Biochemist: The target is the protein RibT. Its sequence, possibly a single domain, is: MLIRYKKSYEKIAMGLLSFVPSEKEIKVLLQTIRKYEEDEKWQLFLWKNGDDIIGVVGIHFKNDHEAEIEHISVNPSYRAQGVGRAIILALGTALGEDVRVVPSAAIKSYFENCFREEEKETKD

The starting binder is an antibody Fv: VH: QVQLQQSGAELSKPGASVKMSCKASGYTFTVYFMHWIKQRPGQGLEWIGYIHPRFGLIEYNQNFKDKATLTADKSSSTAYMELSSLTSEDSAVYYCARDFKGLLYWGQGTTLTVSS VL: DIQLTQSPSSLAVSAGDNVTMSCKSSQSLSSDNSKREMLAWYQQKPGQSPKLLIYWASNRESGVPDRFTGSGSGTDFTLTISRVQVEDLAIYYCHQDYDTSTFGGGTKLEIK

Predicted starting complex, target first:
């Protein structure tokens, strides 16, 4: 399930985000975290499975009707279990019919793969 | 300008329930967490919990988990808190507060008096 | 949960004095990576709701006079009010959002 990002989760969130190709450098990763902490249009959520935090999703509210997924990552140990699809569907359900959930260019392939046949694997 | 307009004072009996409201304006209601905070007379601030109006994400202070219920109505930009099984310990001022990245911006408060 | 302990519980000073009050956290309010202190100070004047004064330990909220200064890091934080004015009569609360939200017990400032 989706949960609120808190500073106490910073290490876990950075670990998950580091699997995103654009976020491999520590300087870039710190800038990304800072953006999510400071910009009202940028919101970071975590995905909790039982007591484990196994996923991260960052969204950019483009306007009142569109939310763009800028970052998404699943713990490698939980891949091929439909977690990426579950995160995207949970966003769609939570945002309702008034807000479209769309992928950014950077995660478009990942987004499309989450809904491809079998949907057993998520990419970073 | 950001404004949180809370519902008026409540007078209730022990054992009853009360539902109070917090109407938001001047910002996008559905994007930010809404917190609720209790302040008994002569006492400090006690965090009750928060709700994300769009995602329905809720966290409660453990002390209020069986006392408070948080809801939100996106169409009216209004957050609600219901307090159940009222006792004299529930007599307090209750604040809603908009969360902006951990920073709180408060409503004017709703006074609840529980008397036998 | 993170406990915030404020001291003193109350103090009384003359207008024009400088005052300092403390907030101590049961654990660090910063991370190893970003170094941001997730501590804020709120002012509650009599009959009013709390208002944000200081965020991230040392950043002044818009419209807050420069006589209000926040400092500290880790577990030890300080609010200093220079040249106290009569309108500064209030209770001052610290608040953390590093983890599950909690407040300090407050410091009541009175002006003689």
């Amino acid at each position: 399930m989706l949960i609120r990002y808190k500073k106490s989760y910073e290490k876990i969130a950075m670990g998950l985000l580091s699997f995103v190709p654009s976020e491999k450098e520590i300087k870039v990763l710190l800038q990304t975290i800072r953006k999510y902490e400071e910009d009202e249009k940028w919101q970071l959520f975590l995905w909790k499975n039982g007591d484990d935090i196994i996923g991260v999703v960052g969204i950019h509210f483009k306007n009142d009707h569109e939310a763009e997924i800028e970052h998404i990552s699943v713990n490698p140990s939980y891949r091929a279990q439909g977690v990426g699809r579950a995160i995207i569907l949970a966003l769609g359900t939570a945002l309702g019919e008034d807000v479209r959930v769309v992928p950014s260019a950077a995660i478009k392939s990942y987004f499309e793969n989450c809904f491809r046949e079998e949907e057993k694997e998520t990419k970073d | 300008q950001v404004q949180l307009q809370q519902s008026g004072a409540e007078l209730s009996k022990p054992g009853a329930s009360v539902k109070m409201s917090c109407k938001a304006s001047g910002y996008t209601f559905t994007v930010y967490f809404m917190h609720w905070i209790k302040q008994r007379p002569g006492q400090g601030l006690e965090w009750i919990g928060y709700i994300h109006p769009r995602f329905g994400l809720i966290e409660y202070n453990q002390n209020f988990k069986d006392k408070a219920t948080l809801t939100a109505d996106k169409s009216s930009s209004t957050a609600y808190m219901e307090l159940s099984s009222l006792t004299s310990e529930d007599s307090a001022v209750y604040y809603c507060a908009r969360d902006f990245k951990g920073l709180l911006y408060w409503g004017q408060g709703t006074t609840l008096t529980v008397s036998s | 949960d993170i406990q915030l302990t404020q001291s003193p519980s109350s103090l009384a000073v003359s207008a024009g004095d400088n005052v300092t009050m403390s907030c101590k956290s049961s654990q660090s309010l910063s991370s190893d990576n970003s170094k941001r202190e997730m501590l804020a100070w709120y002012q509650q004047k009599p009959g009013q709701s709390p208002k944000l004064l200081i965020y991230w330990a040392s950043n002044r909220e818009s419209g807050v006079p420069d006589r209000f200064t926040g400092s500290g890091s880790g577990t030890d934080f300080t609010l200093t009010i220079s040249r106290v004015q009569v309108e500064d009569l209030a209770i001052y609360y610290c608040h953390q959002d590093y983890d599950t939200s909690t407040f300090g017990g407050g410091t009541k400032l009175e002006i003689k």

Where is the site?

Structural biologist: It spans helices, strands and loops. A charged stretch includes Arg4, Lys6, Lys7, Glu10, Glu37, Glu38 and Glu40, and a hydrophobic patch includes Phe45, Phe61, Ala94 and Leu95. Target residues have no prefix; H: and L: mark the binder's heavy and light chains, each numbered sequentially. All structures and binding changes here are computed, not observed.

Biochemist: Does H:F100Y + L:D99S impair predicted binding?

Structural biologist: Yes, severely, and the variant cannot be placed reliably. In the starting design, H:Phe100 in CDR-H3 rests against Glu40, while L:Asp99 in CDR-L3 forms a salt bridge with Lys6 and a hydrogen bond with Ser8. Serine cannot supply that charge, though this step doesn't separate the changes.

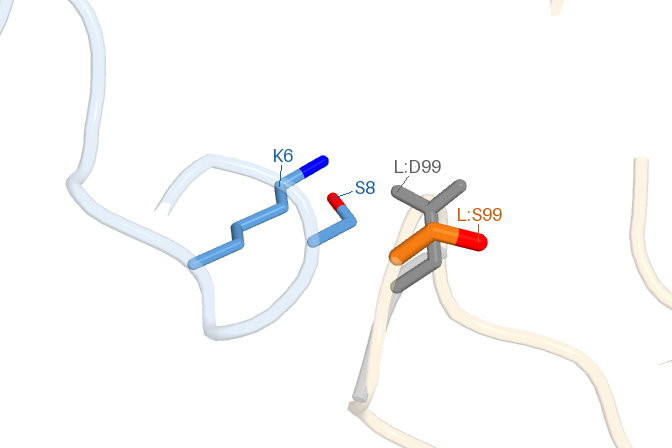
L:D99S beside Lys6 and Ser8, with the old side chain gray, the new one orange and target residues blue. The close-ups each come from a single predicted structure, whose polar contacts are dashed; the text follows the consensus of the predictions, so the two can differ.

Biochemist: Compare H:Y50F + L:R36Y with the current lead. Which is predicted to bind more tightly?

Structural biologist: The lead, by far. Its H:Tyr50 in CDR-H2 lies against Arg4, and L:Arg36 in CDR-L1 pairs with Glu37 and Glu38, close to the like-charged Arg34. The variant gives up a hydroxyl and a charge, but has no dependable pose to show which matters.

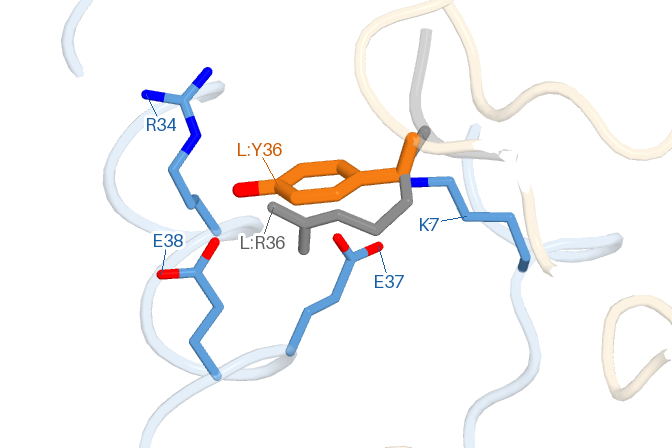
L:R36Y, laid onto the earlier design's pose, near Arg34, Glu37 and Glu38.

Biochemist: What does H:Y50N + H:F55Y do to predicted affinity?

Structural biologist: It reduces it. The shorter H:Asn50 only grazes Arg4. In CDR-H2, H:Phe55 reaches Phe45, Phe61, Leu91, Ala94 and Leu95, whereas tyrosine keeps just Phe61 and Leu95. A hydroxyl may suit that greasy patch poorly, but either change could be responsible.

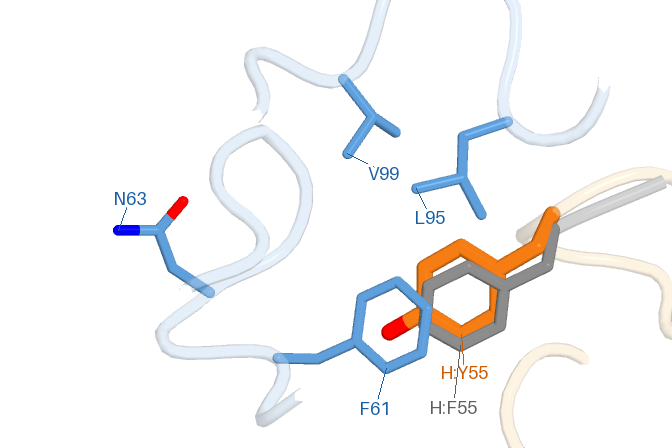
H:F55Y near Phe61, Leu95 and Val99, with the old binder laid onto the new pose.

Biochemist: Is predicted binding weakened by L:S34E + L:Y98S?

Structural biologist: Yes, greatly, with no trustworthy pose. L:Ser34 in CDR-L1 hydrogen-bonds to Lys7 and Glu10, so glutamate there might be repelled by Glu10. L:Tyr98 in CDR-L3 lies along Lys7 and Ser8, bonding backbone to backbone, and serine removes its ring.

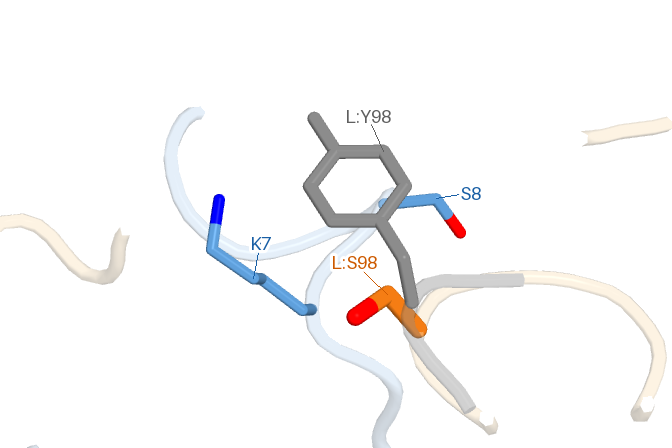
L:Y98S beside Lys7 and Ser8.

Biochemist: Which is favored in the predictions, L:S31V + L:Y98F or the current lead?

Structural biologist: Neither; they look equivalent, so the lead stays. In CDR-L1, L:Val31 touches Glu10 without serine's hydrogen bond. L:Phe98 still covers Lys7 and Ser8, though only Ser8 keeps its backbone bonding. The tyrosine hydroxyl seems dispensable.

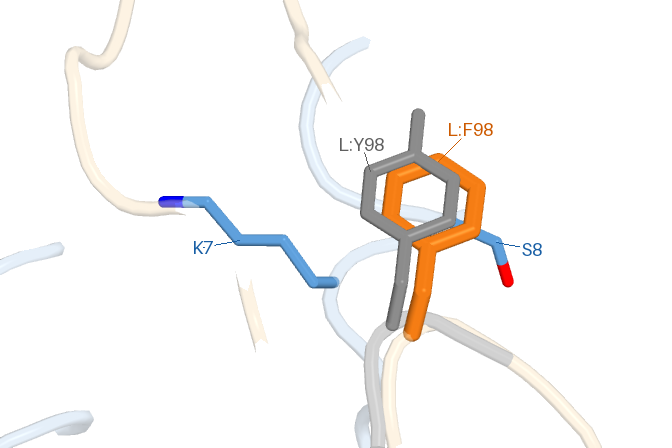
L:Y98F beside Lys7 and Ser8.

Biochemist: How does H:F55L + L:R36N affect predicted affinity?

Structural biologist: It raises it, and both changes carry forward. H:Leu55 keeps Phe45, Ala94 and Leu95 while releasing Phe61 and Leu91, and neighboring H:Arg54 picks up Val99. L:Asn36 trades the salt bridges for a hydrogen bond to Glu38 and no longer puts a positive charge near Arg34. Either a better hydrophobic fit or less repulsion could explain the gain.

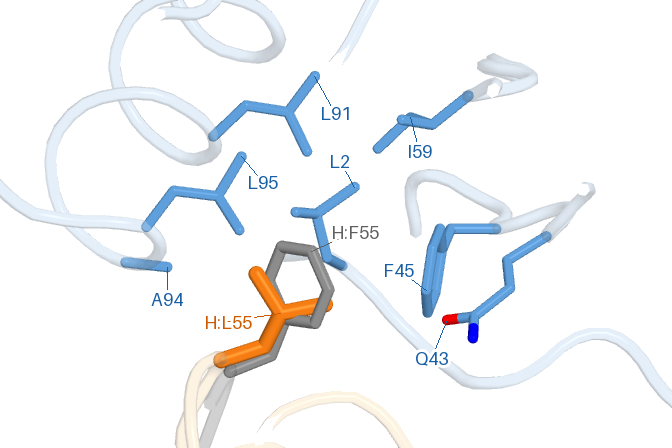
H:F55L among Phe45, Leu91, Ala94 and Leu95.

Biochemist: Does H:Y32E + H:K101T hurt binding in the model?

Structural biologist: Yes, heavily, and the pose becomes uncertain. H:Tyr32 in CDR-H1 hydrogen-bonds to Glu40, so glutamate would set acid against acid. H:Lys101 in CDR-H3 reaches the backbone of Tyr36, Asp39 and Trp42, probably too far for threonine. Both changes plausibly clash with this acidic region's needs.

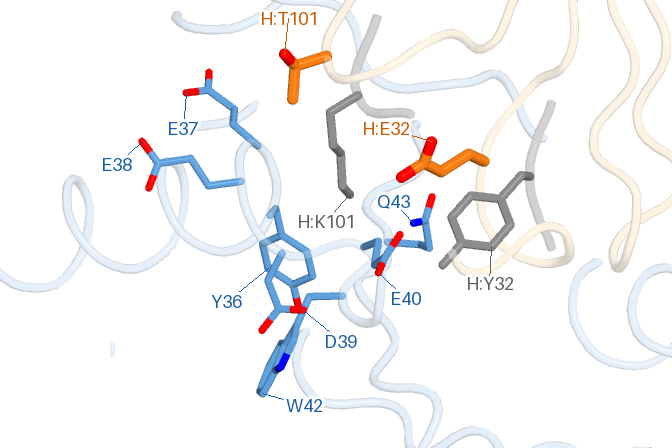
H:K101T + H:Y32E near Tyr36, Asp39, Glu40 and Trp42.

Biochemist: Between H:L57M + L:Y98L and the current lead, which has the stronger predicted binding?

Structural biologist: The lead, by a wide margin; the variant finds no convincing placement. H:Leu57 in CDR-H2 sits against Leu2 and Phe45, and methionine is more flexible. L:Tyr98 again loses its ring. Since phenylalanine is tolerated there, I suspect a flat aromatic matters, though the serine and leucine each come with another change.

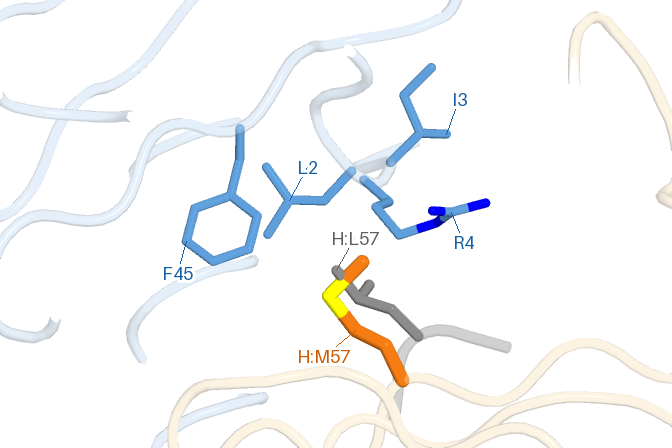
H:L57M near Leu2 and Phe45.

Biochemist: What does H:F33Y do to computed affinity?

Structural biologist: It raises it, making this the new lead. The CDR-H1 ring stays against Arg4 but leaves Phe45. Elsewhere, L:Asp97 switches its salt bridge from Arg4 to Lys6, and L:Asp99 gains a backbone hydrogen bond with Lys6. The gain belongs to the added hydroxyl, although no direct bond from it explains why.

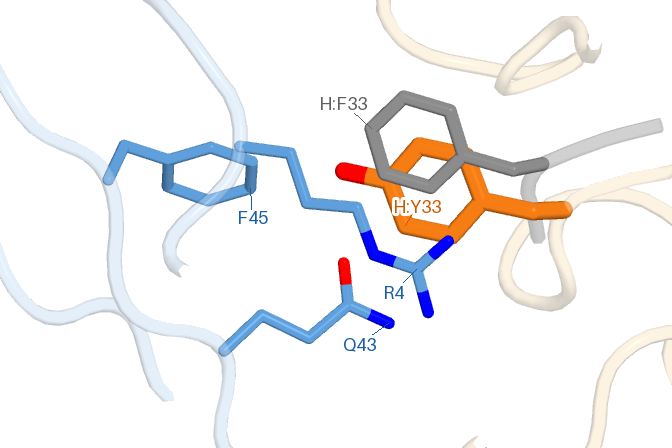
H:F33Y near Arg4, Gln43 and Phe45.

Biochemist: Does L:N33Y + L:N36R impair predicted binding?

Structural biologist: No, it improves it, and both are kept. In CDR-L1, L:Asn33 touches Leu30, whereas tyrosine spreads across Glu10, Lys11 and Met14, with a backbone hydrogen bond to Glu10. Restored L:Arg36 regains its salt bridges to Glu37 and Glu38, despite nearby Arg34. Broader helix coverage may help, but the credit can't be divided.

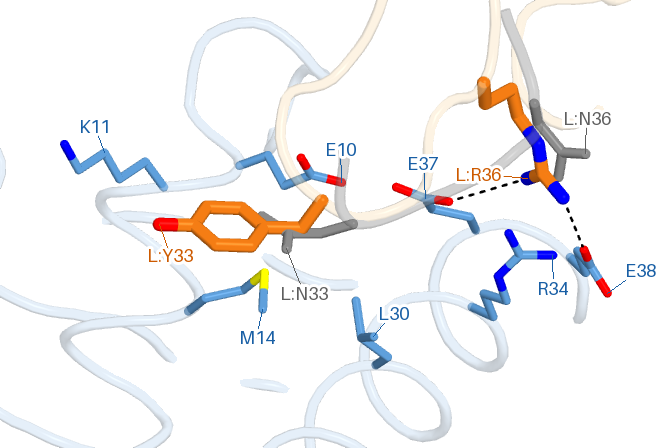
L:N33Y + L:N36R near Glu10, Lys11, Met14, Arg34, Glu37 and Glu38.

Biochemist: Compare H:V31L + H:D99E with the current lead. Which should bind more tightly, by prediction?

Structural biologist: The variant, which becomes the lead. H:Leu31 in CDR-H1 keeps valine's contact with Phe61 and backbone hydrogen bond to Gln43. H:Glu99 in CDR-H3 keeps the salt bridge to Arg4. H:Leu55 regains contact with Ala94, while H:Lys101 loses Tyr36 and Glu37. The longer side chains may fit more comfortably, but the contacts don't settle it.

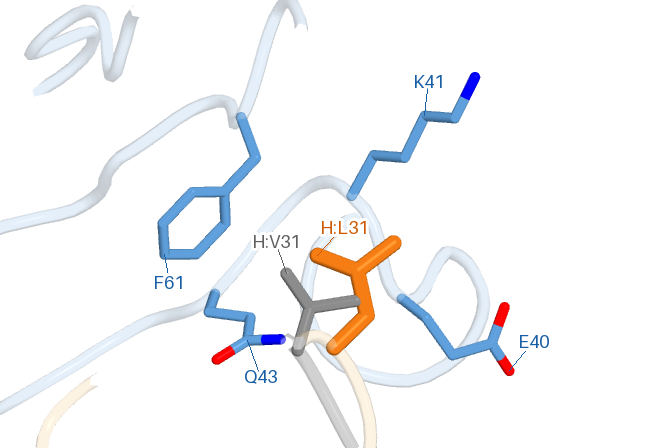
H:V31L near Gln43 and Phe61.

Biochemist: What happens to predicted affinity with H:Y33E + H:R54Y?

Structural biologist: It falls sharply. Yet H:Glu33 adds a salt bridge to Arg4, and H:Tyr54 in CDR-H2 meets Phe61, Leu95 and Val99 just as arginine does. L:Asp99 loses its hydrogen bond to Ser8, which hardly explains so large a drop. Both changes make the binder more negative, and a new salt bridge need not repay the cost of burying a charge.

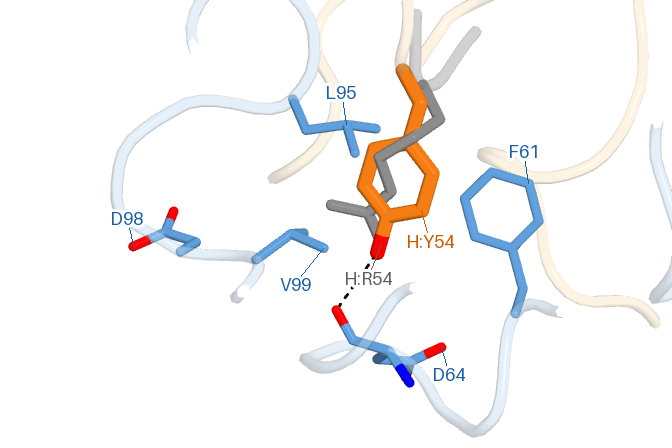
H:R54Y near Phe61, Asp64, Leu95 and Val99.

Biochemist: Is H:Y32S + L:D32E predicted to weaken binding?

Structural biologist: No, it is about unchanged, and the lead stays. H:Ser32 replaces ring contact with a hydrogen bond to Glu40, and H:Arg98 gains a salt bridge there, perhaps compensating. In CDR-L1, L:Glu32 keeps aspartate's backbone hydrogen bond to Glu10.

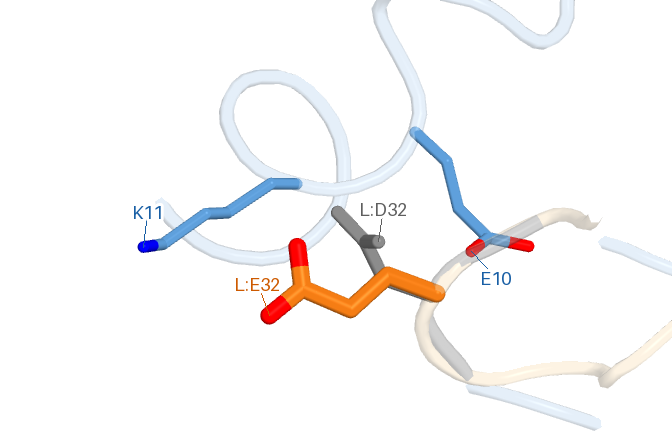
L:D32E beside Glu10 and Lys11.

Biochemist: Which has the higher predicted affinity, H:F100Y + L:D32E or the current lead?

Structural biologist: Neither stands out, so nothing is adopted. H:Tyr100 only brushes Glu40, and L:Glu32 again preserves the bond to Glu10. That tolerance points to L:D99S as the likelier problem in the first step, although the background has since changed.

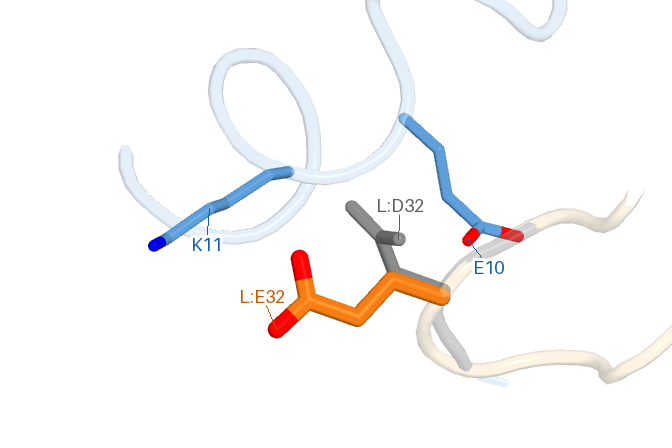
L:D32E with Glu10 and Lys11.

Biochemist: What does the reversal H:Y33F do to predicted affinity?

Structural biologist: It lowers it, so tyrosine stays. Either ring lies against Arg4. With phenylalanine, L:Asp97 regains its salt bridge to Arg4, H:His52 touches Phe45 and H:Leu57 touches Leu2. Those additions don't explain a loss, but the comparison favors tyrosine in both directions.

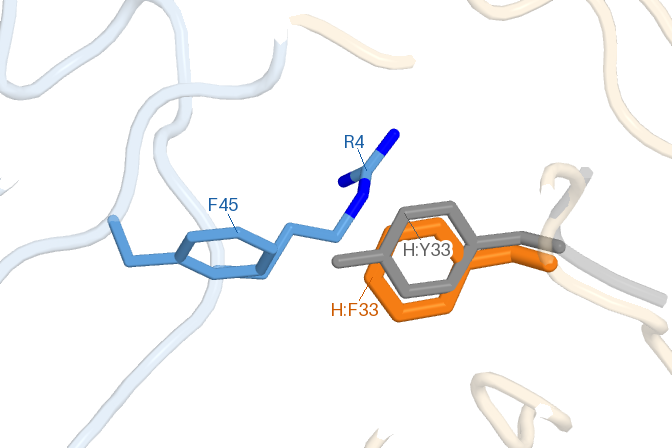
H:Y33F near Arg4 and Phe45.

Biochemist: Does H:L57I + H:F100Y impair modelled binding?

Structural biologist: No, it remains about level, and the lead stands. H:Ile57 keeps Phe45 and adds Leu2, while H:Tyr100 has no lasting contact with Glu40 or anything else on the target. The effects may cancel, or both may be small.

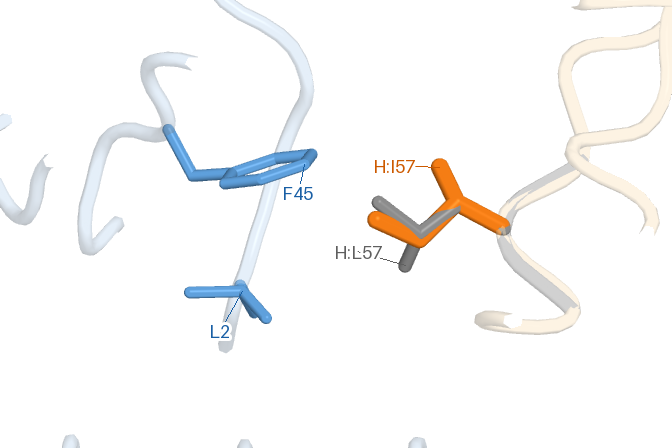
H:L57I beside Leu2 and Phe45.

Biochemist: Compare H:E99K + L:S34D with the current lead. Which is predicted to bind better?

Structural biologist: The lead, by a long way. H:Lys99 loses the salt bridge to Arg4, as expected of a charge reversal. L:Asp34 replaces serine's hydrogen bonds with salt bridges to Lys7 and Arg34, but sits close to the acidic Glu10 and Glu37. H:Leu31 and H:His52 also lose their bonds to Gln43. Electrostatic mismatch at either position could be the cause.

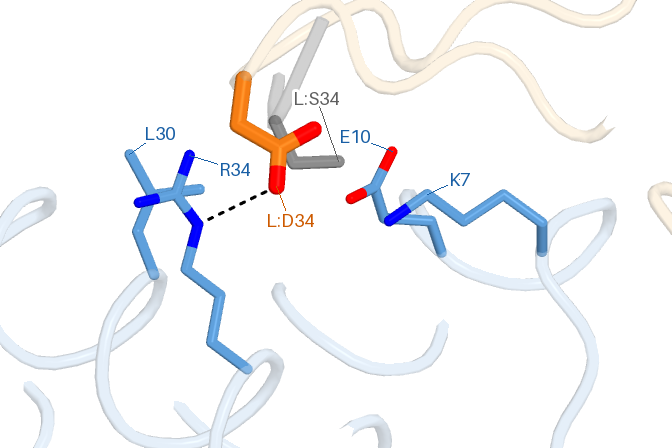
L:S34D among Lys7, Glu10, Leu30 and Arg34.

Biochemist: Which design is best overall?

Structural biologist: The one carrying H:V31L + H:F33Y + H:F55L + H:D99E + L:N33Y, with L:Arg36 back as it began. It is predicted to bind far better than the starting design, with a confidently modelled interface: VH: QVQLQQSGAELSKPGASVKMSCKASGYTFTLYYMHWIKQRPGQGLEWIGYIHPRLGLIEYNQNFKDKATLTADKSSSTAYMELSSLTSEDSAVYYCAREFKGLLYWGQGTTLTVSS VL: DIQLTQSPSSLAVSAGDNVTMSCKSSQSLSSDYSKREMLAWYQQKPGQSPKLLIYWASNRESGVPDRFTGSGSGTDFTLTISRVQVEDLAIYYCHQDYDTSTFGGGTKLEIK

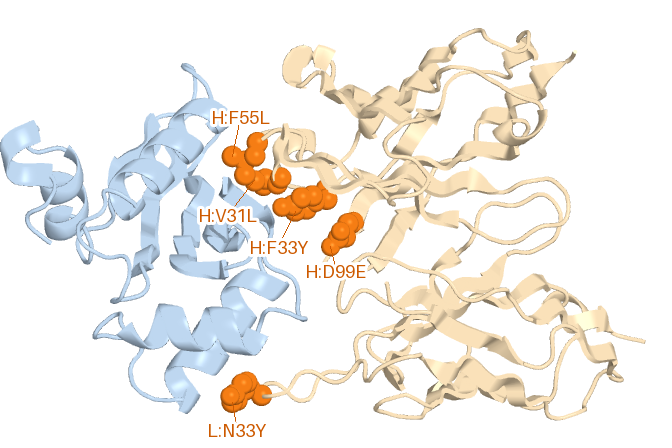
The whole final complex, with the target pale blue, the binder pale orange and side chains that differ from the start as orange spheres.

Biochemist: So what does this target want from a binder?

Structural biologist: Around Arg4, the predictions favor an acid at H:99 and aromatic rings at H:33 and H:50. Tyrosine over phenylalanine at H:33 is the only preference tested alone; the rest are inferred from paired changes.

On the hydrophobic patch, they favor leucine at H:31 and H:55, and leucine or isoleucine at H:57, with H:Arg54 alongside. On the charged stretch, they favor tyrosine at L:33, small neutral serine at L:34, an aromatic at L:98 along Lys7 and Ser8, aspartate at L:99, and lysine at H:101 near Glu38. Arginine and asparagine at L:36 each appear in improved designs, while H:100 and L:32 tolerate conservative swaps.

The predictions argue against acids at H:32, H:33 or L:34, a positive charge at H:99, tyrosine at H:55 or L:36, and removing the ring at L:98. Extra salt bridges alone are a poor guide here, because charges of both signs lie close together on this surface.